# Mutating a minibinder against ribosomal protein uS8

Target, small ribosomal subunit protein uS8 from Chlamydia caviae: MGMTSDTIADLLTRIRNALKAEHLYVDLEHSKMREAIVRILKQHGFLAHYLVKEENRKRTMRIFLQYSNDRRPVIRQLKRVSKPSRRVYVPAAKIPYVFGNMGISVLSTSQGVLDGATARAKNIGGELLCLVW

Starting design, a 73-residue minibinder: GKKKKELQEELLKALIPMFFDDEGWDPKSVLELVSDPEAVKNMIEQAERKPGYEEYKKYAEKALEIIKELAKQ

The two are predicted to dock like this:
């Protein structure tokens, strides 16, 4: 069996590897959870854009990567926090500040997938999925 | 000048050779892209840095012109 048990960790690893290789984009299997995370990263300027393709009932996501003017990735680090083997939940008061306020956290909450600042403003905690800076 | 929707359609047409290597892309995600000219500009600038860009230069130049027109809307 070669299936990945942590599809979010796989998403982050594939983005990290594509950035290290200085690729324009990376294609990977779509899911609603992956899209929600990528959308937050795009909204915060860590990714340029993403496209979704449906072909023969299969969905692929093309993620366009973001680099600064000096050709370095805008994403410095991608850290997986909550894992299927060990879930991590935080109340709103304990949502971490990432690299001061230069980075973001991403949470799965009762109101959907939110960045940490939005979740804090709504006074909603949740599962701490990853940190990005 | 041309209407915003018309310019977005022209922008998509210019982007196909560079970023859409086949059909089947979800219309929602495509519309979101052409509705964000700054993202498109950044993607083109990053593509200019890649080997093999020369064959797409004509399409990139057209797309950048359209982006300038959209900024005037």
């Amino acid at each position: 069996m070669g299936m990945t048990s942590d599809t979010i960790a796989d998403l982050l690893t594939r983005i990290r590897n594509a950035l290290k290789a200085e690729h324009l984009y990376v294609d990977l299997e779509h899911s609603k959870m992956r899209e929600a995370i990528v959308r937050i990263l795009k909204q915060h300027g860590f990714l340029a854009h993403y496209l979704v393709k449906e072909e023969n009932r299969k969905r692929t996501m093309r993620i366009f990567l973001q680099y600064s003017n000096d050709r370095r990735p805008v994403i410095r680090q991608l850290k997986r926090v909550s894992k299927p083997s060990r879930r991590v939940y935080v109340p709103a008061a304990k949502i971490p500040y990432v690299f001061g306020n230069m980075g973001i956290s991403v949470l799965s909450t009762s109101q959907g997938v939110l960045d940490g600042a939005t979740a804090r403003a709504k006074n909603i905690g949740g599962e701490l999925l990853c940190l990005v800076w | 000048g041309k209407k915003k929707k018309e310019l977005q359609e022209e922008l998509l047409k210019a982007l196909i050779p560079m970023f859409f290597d086949d059909e089947g892309w979800d219309p929602k995600s495509v519309l979101e892209l052409v509705s964000d000219p700054e993202a498109v500009k950044n993607m083109i600038e990053q593509a200019e840095r890649k080997p093999g860009y020369e064959e797409y230069k004509k399409y990139a130049e057209k797309a950048l012109e359209i982006i300038k027109e959209l900024a005037k809307q």

The site spans a set of target strands and the neighbouring loops. The strands present His49, Leu51 and Phe64, with charged Lys53 and Arg62 alongside, and the loops supply Leu24, Gln66 and Tyr67. The binder meets the strands with Phe19 at the end of helix 1, the loop that follows, and helix 2. Helix 3 and the loop after it lie against the target's loops.

All structures and outcomes here are computed predictions, and none comes from an assay. Each trial mutates the working design, the best binder so far, and is compared with it.

## The strand edge and the target loops

Trial 1 makes Trp25→Ile and Asp26→His in the loop after helix 1. Trp25 rests on target Leu51, Val52, Lys53 and Arg62, and the Asp26 backbone hydrogen-bonds to that of Val52. The pair is predicted to diminish binding greatly. No reliable model of the complex emerges. Losing the broad aromatic face is a plausible cause, though the two mutations cannot be separated.

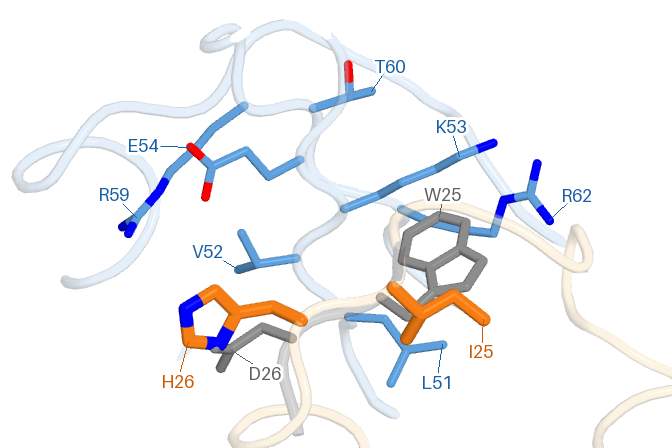
Trp25→Ile and Asp26→His by target Leu51, Val52, Lys53 and Arg62, with old side chains gray, new ones orange and target residues blue. Only one of the repeated predictions is pictured each time, with dashes for its possible hydrogen bonds; the text counts only contacts that most of the models share.

Trial 2 makes Lys50→Leu in the loop after helix 3, where the lysine hydrogen-bonds to the backbone of target Glu22. This is predicted to boost binding, and Leu50 enters the working design. The leucine lies against target Leu24 and Tyr67, suggesting that covering this nonpolar patch is worth more than the hydrogen bond. Binder Asn42 and Gln46 also gain hydrogen bonds to target Gln66, while binder Glu32 loses its salt bridge to target Arg39.

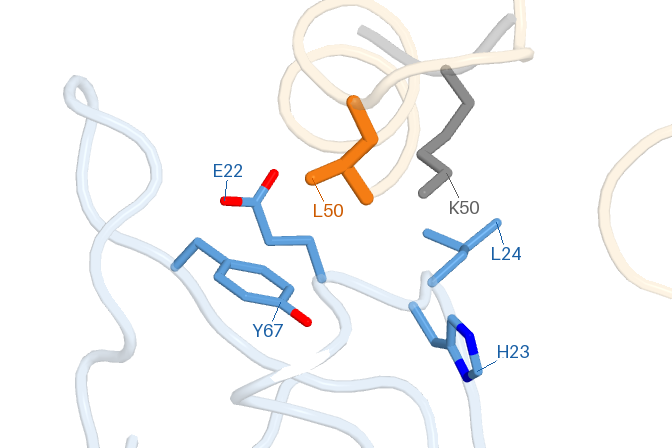
Lys50→Leu beside target Glu22, Leu24 and Tyr67.

Trial 3 tests Met43→Leu in helix 3, where methionine contacts target His49 and Phe64. The mutation is predicted to be deleterious and is dropped. Leucine reaches the same partners, but binder Gln46 loses its hydrogen bond to the target Leu65 backbone. The different side-chain shape may shift how the helix sits.

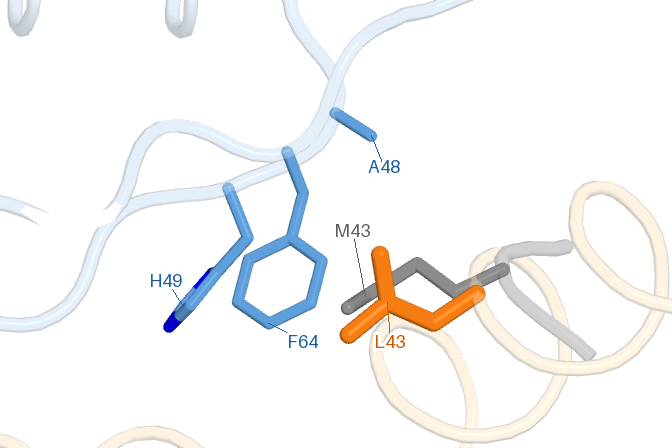
Met43→Leu near target Ala48, His49 and Phe64.

Trial 4 combines Glu23→Lys, Leu33→Glu and Leu50→Arg. Loop residue Glu23 only grazes target Lys53, Leu33 in helix 2 leans on target His49, and Leu50 covers target Leu24 and Tyr67. Together they are predicted to be severely damaging, and none is kept. The binder cannot be placed with confidence, possibly because charges now occupy nonpolar contact positions, where shedding water is costly.

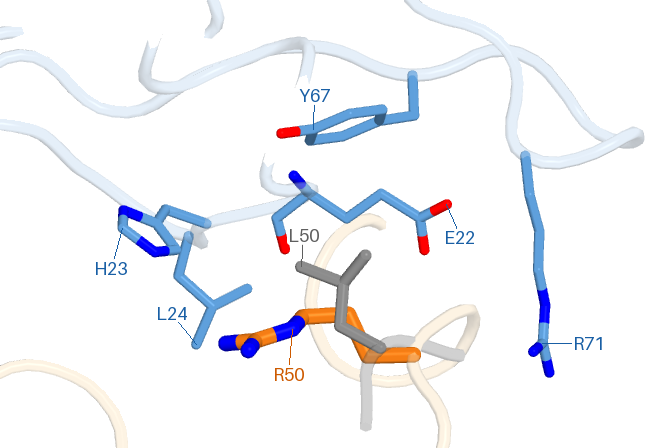
Leu50→Arg among target Glu22, Leu24, Tyr67 and Arg71.

Trial 5 brings Glu32→Pro, Asn42→Asp and Leu50→Ala. Glu32 in helix 2 brushes target His49, Asn42 in helix 3 hydrogen-bonds to target Gln66, and Leu50 sits on target Leu24 and Tyr67. The set is predicted to diminish binding sharply and is discarded. With no dependable bound structure, the cause is open: proline may distort helix 2, aspartate cannot donate a side-chain hydrogen bond, and alanine covers little surface.

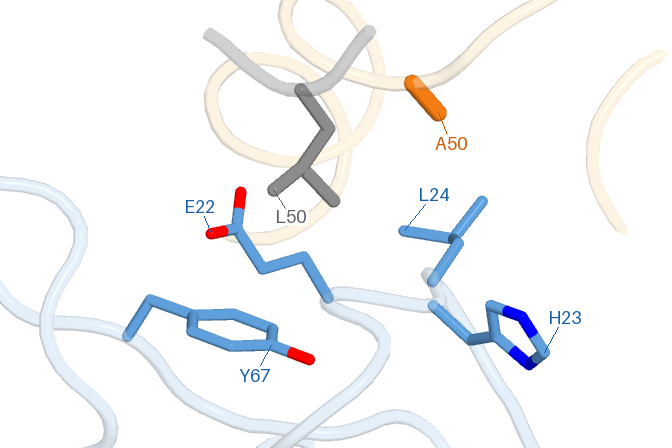
Leu50→Ala beside target Glu22, Leu24 and Tyr67.

## The helices over target His49, Phe64 and Gln66

Trial 6 pairs Glu23→Trp with Gln46→Val. Glu23 lies at the fringe of target Lys53, while Gln46 in helix 3 hydrogen-bonds to target Gln66 and the backbone of Leu65 and Tyr67. The pair is predicted to be neutral, so the working design stands. Trp23 finds no lasting partner, and Val46 trades the hydrogen bonds for nonpolar contact with Tyr67. That contact, and a new bond from binder Arg49 to the Tyr67 backbone, may compensate.

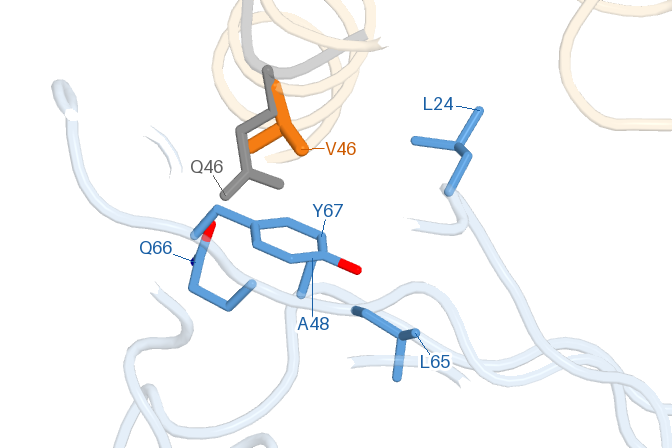
Gln46→Val near target Leu65, Gln66 and Tyr67.

Trial 7 makes Glu32→Lys alone, reversing the charge of a residue in marginal contact with target His49. It is predicted to be damaging and is not adopted. Lys32 has no stable target contact, binder Ser29 leaves target Leu51, and binder Gln46 loses its bond to the target Leu65 backbone. Repulsion from target Arg39, the starting partner of Glu32, may contribute.

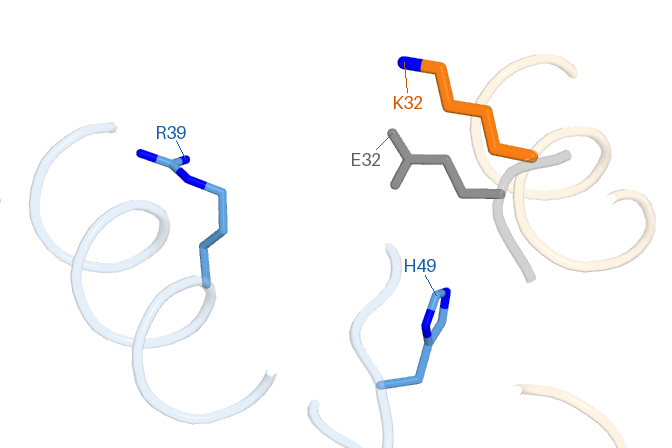
Glu32→Lys with target Arg39 and His49.

Trial 8 combines Glu32→Lys with Met43→Ile and Tyr53→Trp. Glu32 skims target His49, Met43 contacts His49 and Phe64, and Tyr53, in the loop after helix 3, makes no persistent contact. The combination is predicted to be advantageous, and all three mutations are carried forward. Ile43 sits against target Leu24 and Phe64, Trp53 reaches target Leu24 and Tyr25, and Lys32 remains unengaged. Since Lys32 alone is unfavorable, the gain probably comes from Ile43, Trp53 or both enclosing Leu24.

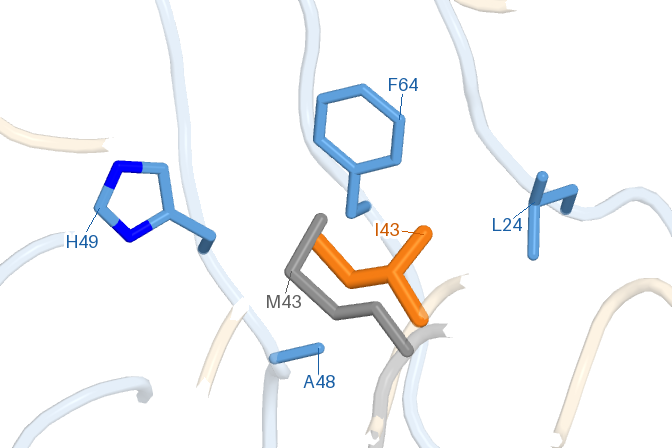
Met43→Ile among target Leu24, Ala48, His49 and Phe64.

## The binder loop along target Leu51 and Lys53

Trial 9 tests Phe20→Leu, at a loop residue resting on target Leu51. The mutation is predicted to diminish binding, so Phe20 stays. Leucine still touches Leu51, but farther away binder Leu50 loses target Tyr67 and binder Trp53 loses target Tyr25. The larger ring may help set the angle of the whole binder.

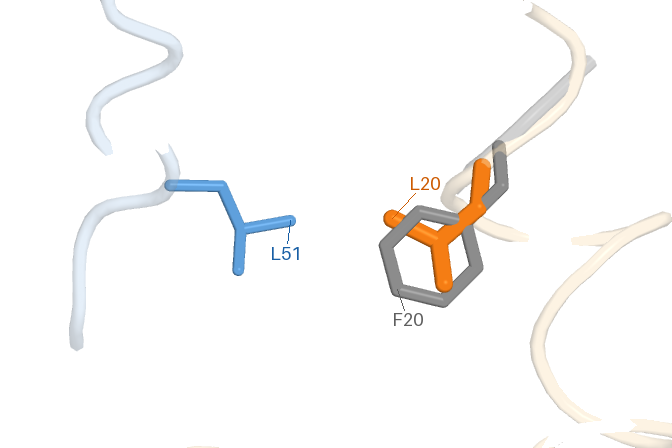
Phe20→Leu beside target Leu51.

Trial 10 makes Asp26→Asn, Ser29→Trp and Pro51→Lys. The Asp26 backbone and Ser29, in helix 2, both hydrogen-bond to the target Val52 backbone, while loop residue Pro51 lightly touches target Glu22 and Arg71. Predicted to be deleterious, the set is left behind. Trp29 lies on target Lys53 and Glu54, but the bonds to Val52 vanish, as does the backbone bond from binder Gly24 to Glu54. The bulky indole may pry the loop off the strand edge.

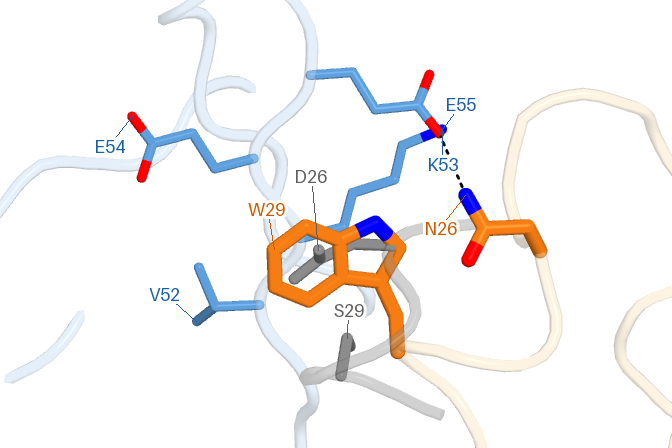
Ser29→Trp and Asp26→Asn by target Val52, Lys53 and Glu54, with the old binder superimposed on the new pose.

Trial 11 pairs Trp25→Phe with Glu55→Gln. Trp25 spans target Leu51, Val52, Lys53 and Arg62, whereas binder loop residue Glu55 has no regular partner on the target. The pair is predicted to be beneficial and joins the working design. Phe25 keeps all those contacts except Val52, and Gln55 stays free. Binder Ser29 regains target Leu51, and binder Gln46 regains its bond to target Gln66. A better fit of the smaller ring is the likelier explanation, though the charge change is not tested separately.

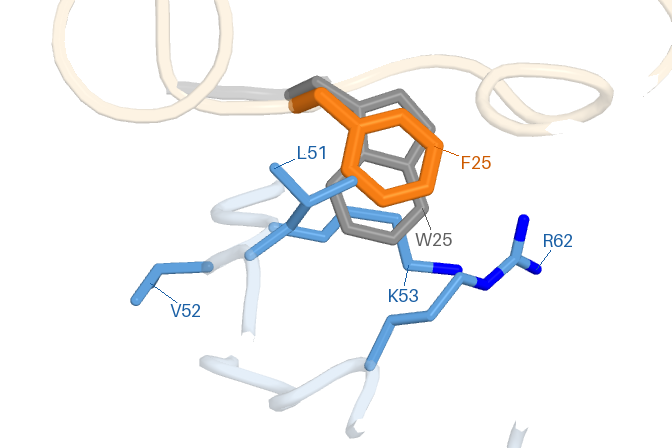
Trp25→Phe against target Leu51, Val52, Lys53 and Arg62.

Trial 12 introduces Asp22→Glu, Glu23→Pro and Pro37→Ile. Asp22 forms a salt bridge with target Lys53, which Glu23 just reaches, and Pro37 in helix 3 makes no sustained contact. These mutations are predicted to boost binding, and all are retained. Binder Glu22 bridges to both target Lys53 and Arg62, despite approaching the like-charged target Asp27. Pro23 grazes target Lys53 and Glu55, and Ile37 stays off the interface. The longer acid may reach the basic pair more easily, and proline may stiffen the loop, but neither effect is isolated.

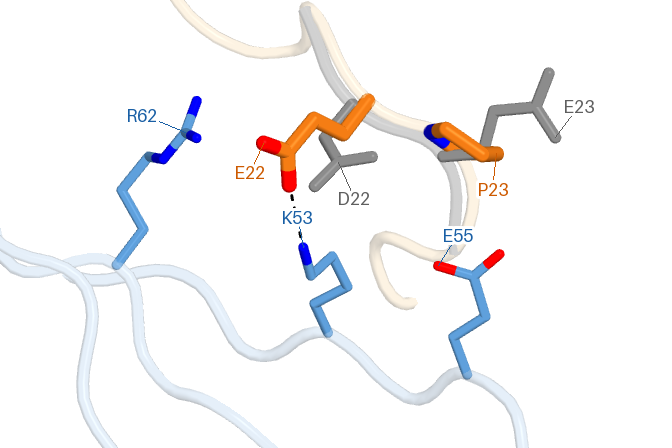
Asp22→Glu and Glu23→Pro near target Lys53, Glu55 and Arg62.

## The nonpolar face and its rim

Trial 13 makes Phe19→Gly in helix 1. The ring lies on target Phe64, and the backbone hydrogen-bonds to target Arg62. The mutation is predicted to be strongly deleterious and is rejected. Gly19 keeps the backbone bond but leaves Phe64. Binder Phe20 also loses target Leu51, and binder Asp21 its salt bridge to Arg62. The ring probably both buries surface and positions the following loop.

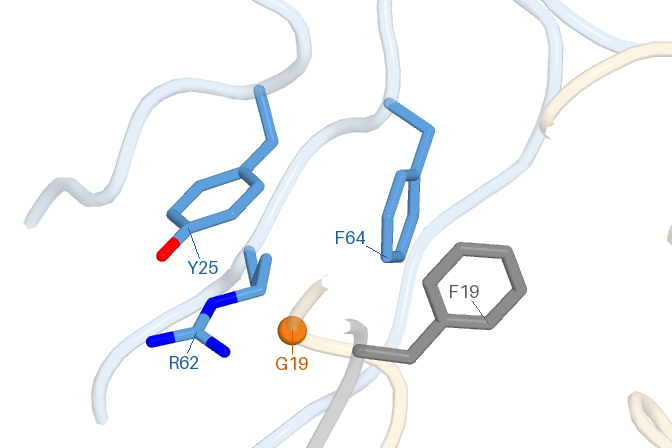
Phe19→Gly with target Tyr25, Arg62 and Phe64.

Trial 14 joins Gly1→Ser, at the binder's unengaged N-terminus, to Phe19→Gly, again removing the ring from target Phe64. This pair is predicted to diminish binding, though less steeply than Gly19 alone, and is not kept. Gly19 holds its backbone bond, and binder Phe20 moves from target Leu51 to Phe64, perhaps partly filling the gap. Ser1 has no settled contact that would explain the difference.

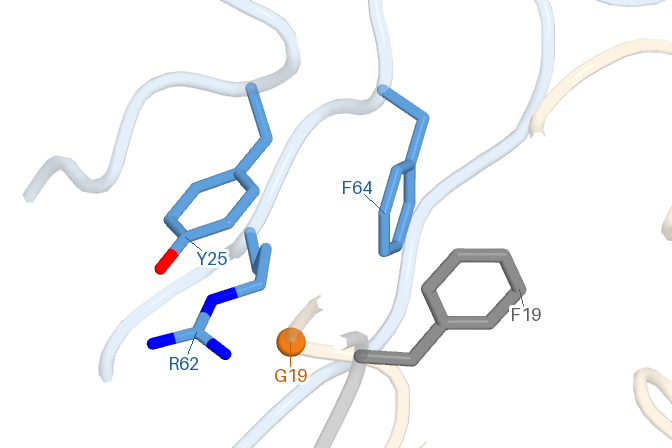
Phe19→Gly in trial 14, near target Tyr25, Arg62 and Phe64.

Trial 15 tests Leu33→Thr in helix 2, where leucine now covers target His49 and Leu51. It is predicted to be highly damaging, and Leu33 remains. Threonine hydrogen-bonds to His49 but gives up the nonpolar contacts, and binder Asp21 loses its salt bridge to target Arg62. A small polar side chain appears to be a poor exchange for that buried surface.

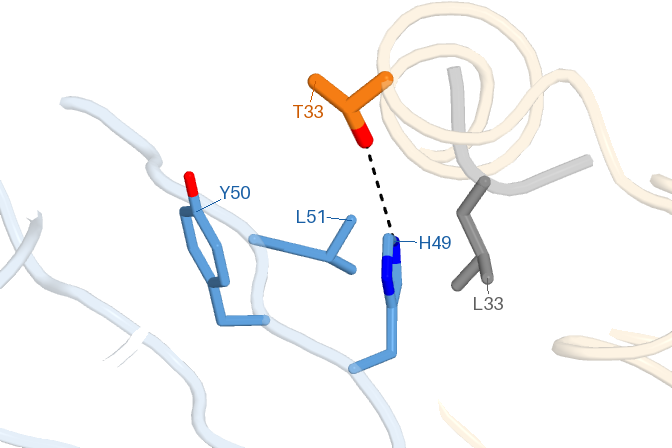
Leu33→Thr by target His49, Tyr50 and Leu51, with the old binder superimposed on the new pose.

Trial 16 combines Phe25→Glu, Leu50→Met and Trp53→Tyr. Phe25 rests on target Leu51, Lys53 and Arg62, Leu50 on target Glu22, Leu24 and Tyr67, and Trp53 on target Leu24 and Tyr25. The mutations are predicted to diminish binding drastically, and the working design is unchanged. No trustworthy complex is obtained. Both ends of the interface may suffer at once, and glutamate, although near basic residues, offers little of a ring's nonpolar surface.

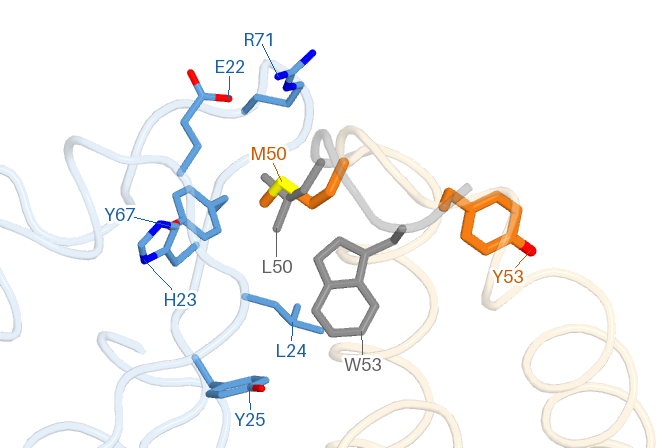
Leu50→Met and Trp53→Tyr near target Glu22, Leu24, Tyr25 and Tyr67.

Trial 17 makes Phe19→Tyr, adding a hydroxyl to the ring on target Phe64. This is predicted to be severely deleterious, so Phe19 stays. Tyr19 retains Phe64 and the backbone bond to target Arg62, and even adds target Leu24, so the contacts do not explain the result. One possibility is that the hydroxyl is buried without a partner.

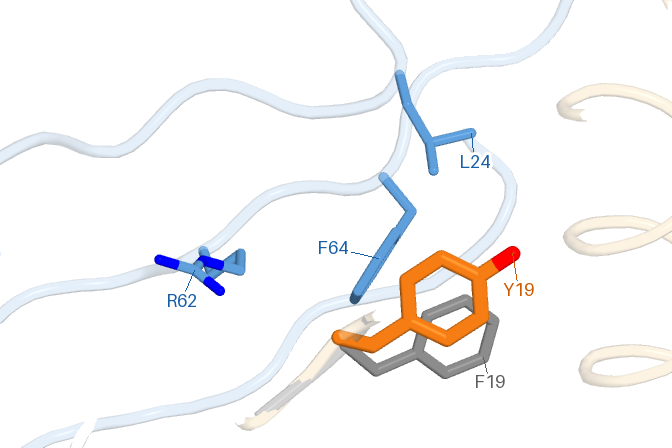
Phe19→Tyr among target Leu24, Arg62 and Phe64.

Trial 18 pairs Phe25→Tyr with Gln46→Asn. Phe25 contacts target Leu51, Lys53 and Arg62, and Gln46 bonds to target Gln66 and the Leu65 and Tyr67 backbone. The pair is predicted to be very damaging and is set aside. Both new residues keep those interactions, and Tyr25 adds a hydrogen bond to Arg62. However, binder Glu22 loses its salt bridge to Arg62, and binder Asn42 its bond to Gln66. The hydroxyl may divert Arg62, or the shorter amide may pull helix 3 out of position.

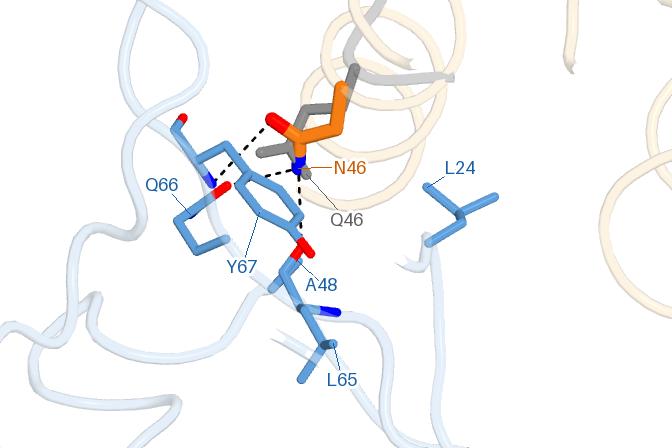
Gln46→Asn near target Leu65, Gln66 and Tyr67.

## The whole interface

The best design overall is the working design from trial 12, predicted to bind far better than the start. It carries Asp22→Glu, Glu23→Pro, Trp25→Phe, Glu32→Lys, Pro37→Ile, Met43→Ile, Lys50→Leu, Tyr53→Trp and Glu55→Gln.

Final design: GKKKKELQEELLKALIPMFFDEPGFDPKSVLKLVSDIEAVKNIIEQAERLPGWEQYKKYAEKALEIIKELAKQ

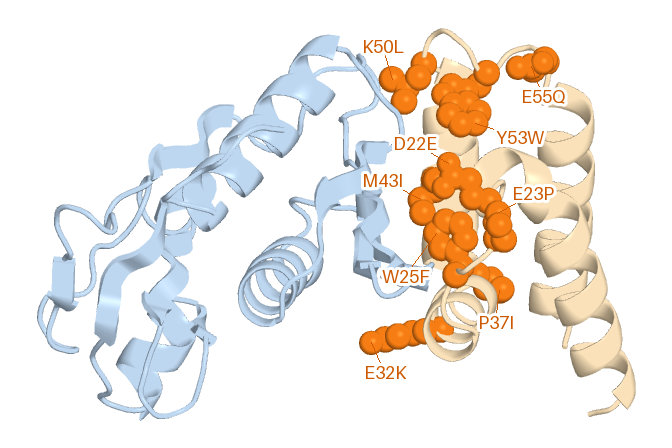
The final complex, with the target pale blue, the binder pale orange and side chains that differ from the start as orange spheres.

The predictions favor a binder that covers the target's nonpolar surface with closely fitting hydrophobic side chains. On the strands, that means binder Phe19 on target Phe64, and binder Phe20, Phe25 and Leu33 around target Leu51. Around target Leu24, it means binder Leu50, Ile43 and Trp53, although only Leu50 shows its benefit in isolation.

At the rim, they favor acidic binder residues 21 and 22 facing the basic patch of target Lys53 and Arg62. The binder backbone at 24 and 26 is best kept paired with the strand edge, with a small hydrogen-bonding residue at 29. Binder Gln46 suits the target's Leu65 to Tyr67 loop, though valine is tolerated in one combination.

They disfavor glycine or tyrosine at binder position 19, leucine at 20 or 43, threonine at 33, and lysine at 32 on its own. Combined mutations also argue, less directly, against losing the ring at 25, adding bulk at 29, or placing charge at 33 or 50. In these models, an added hydrogen bond is no dependable substitute for well-fitted nonpolar contact.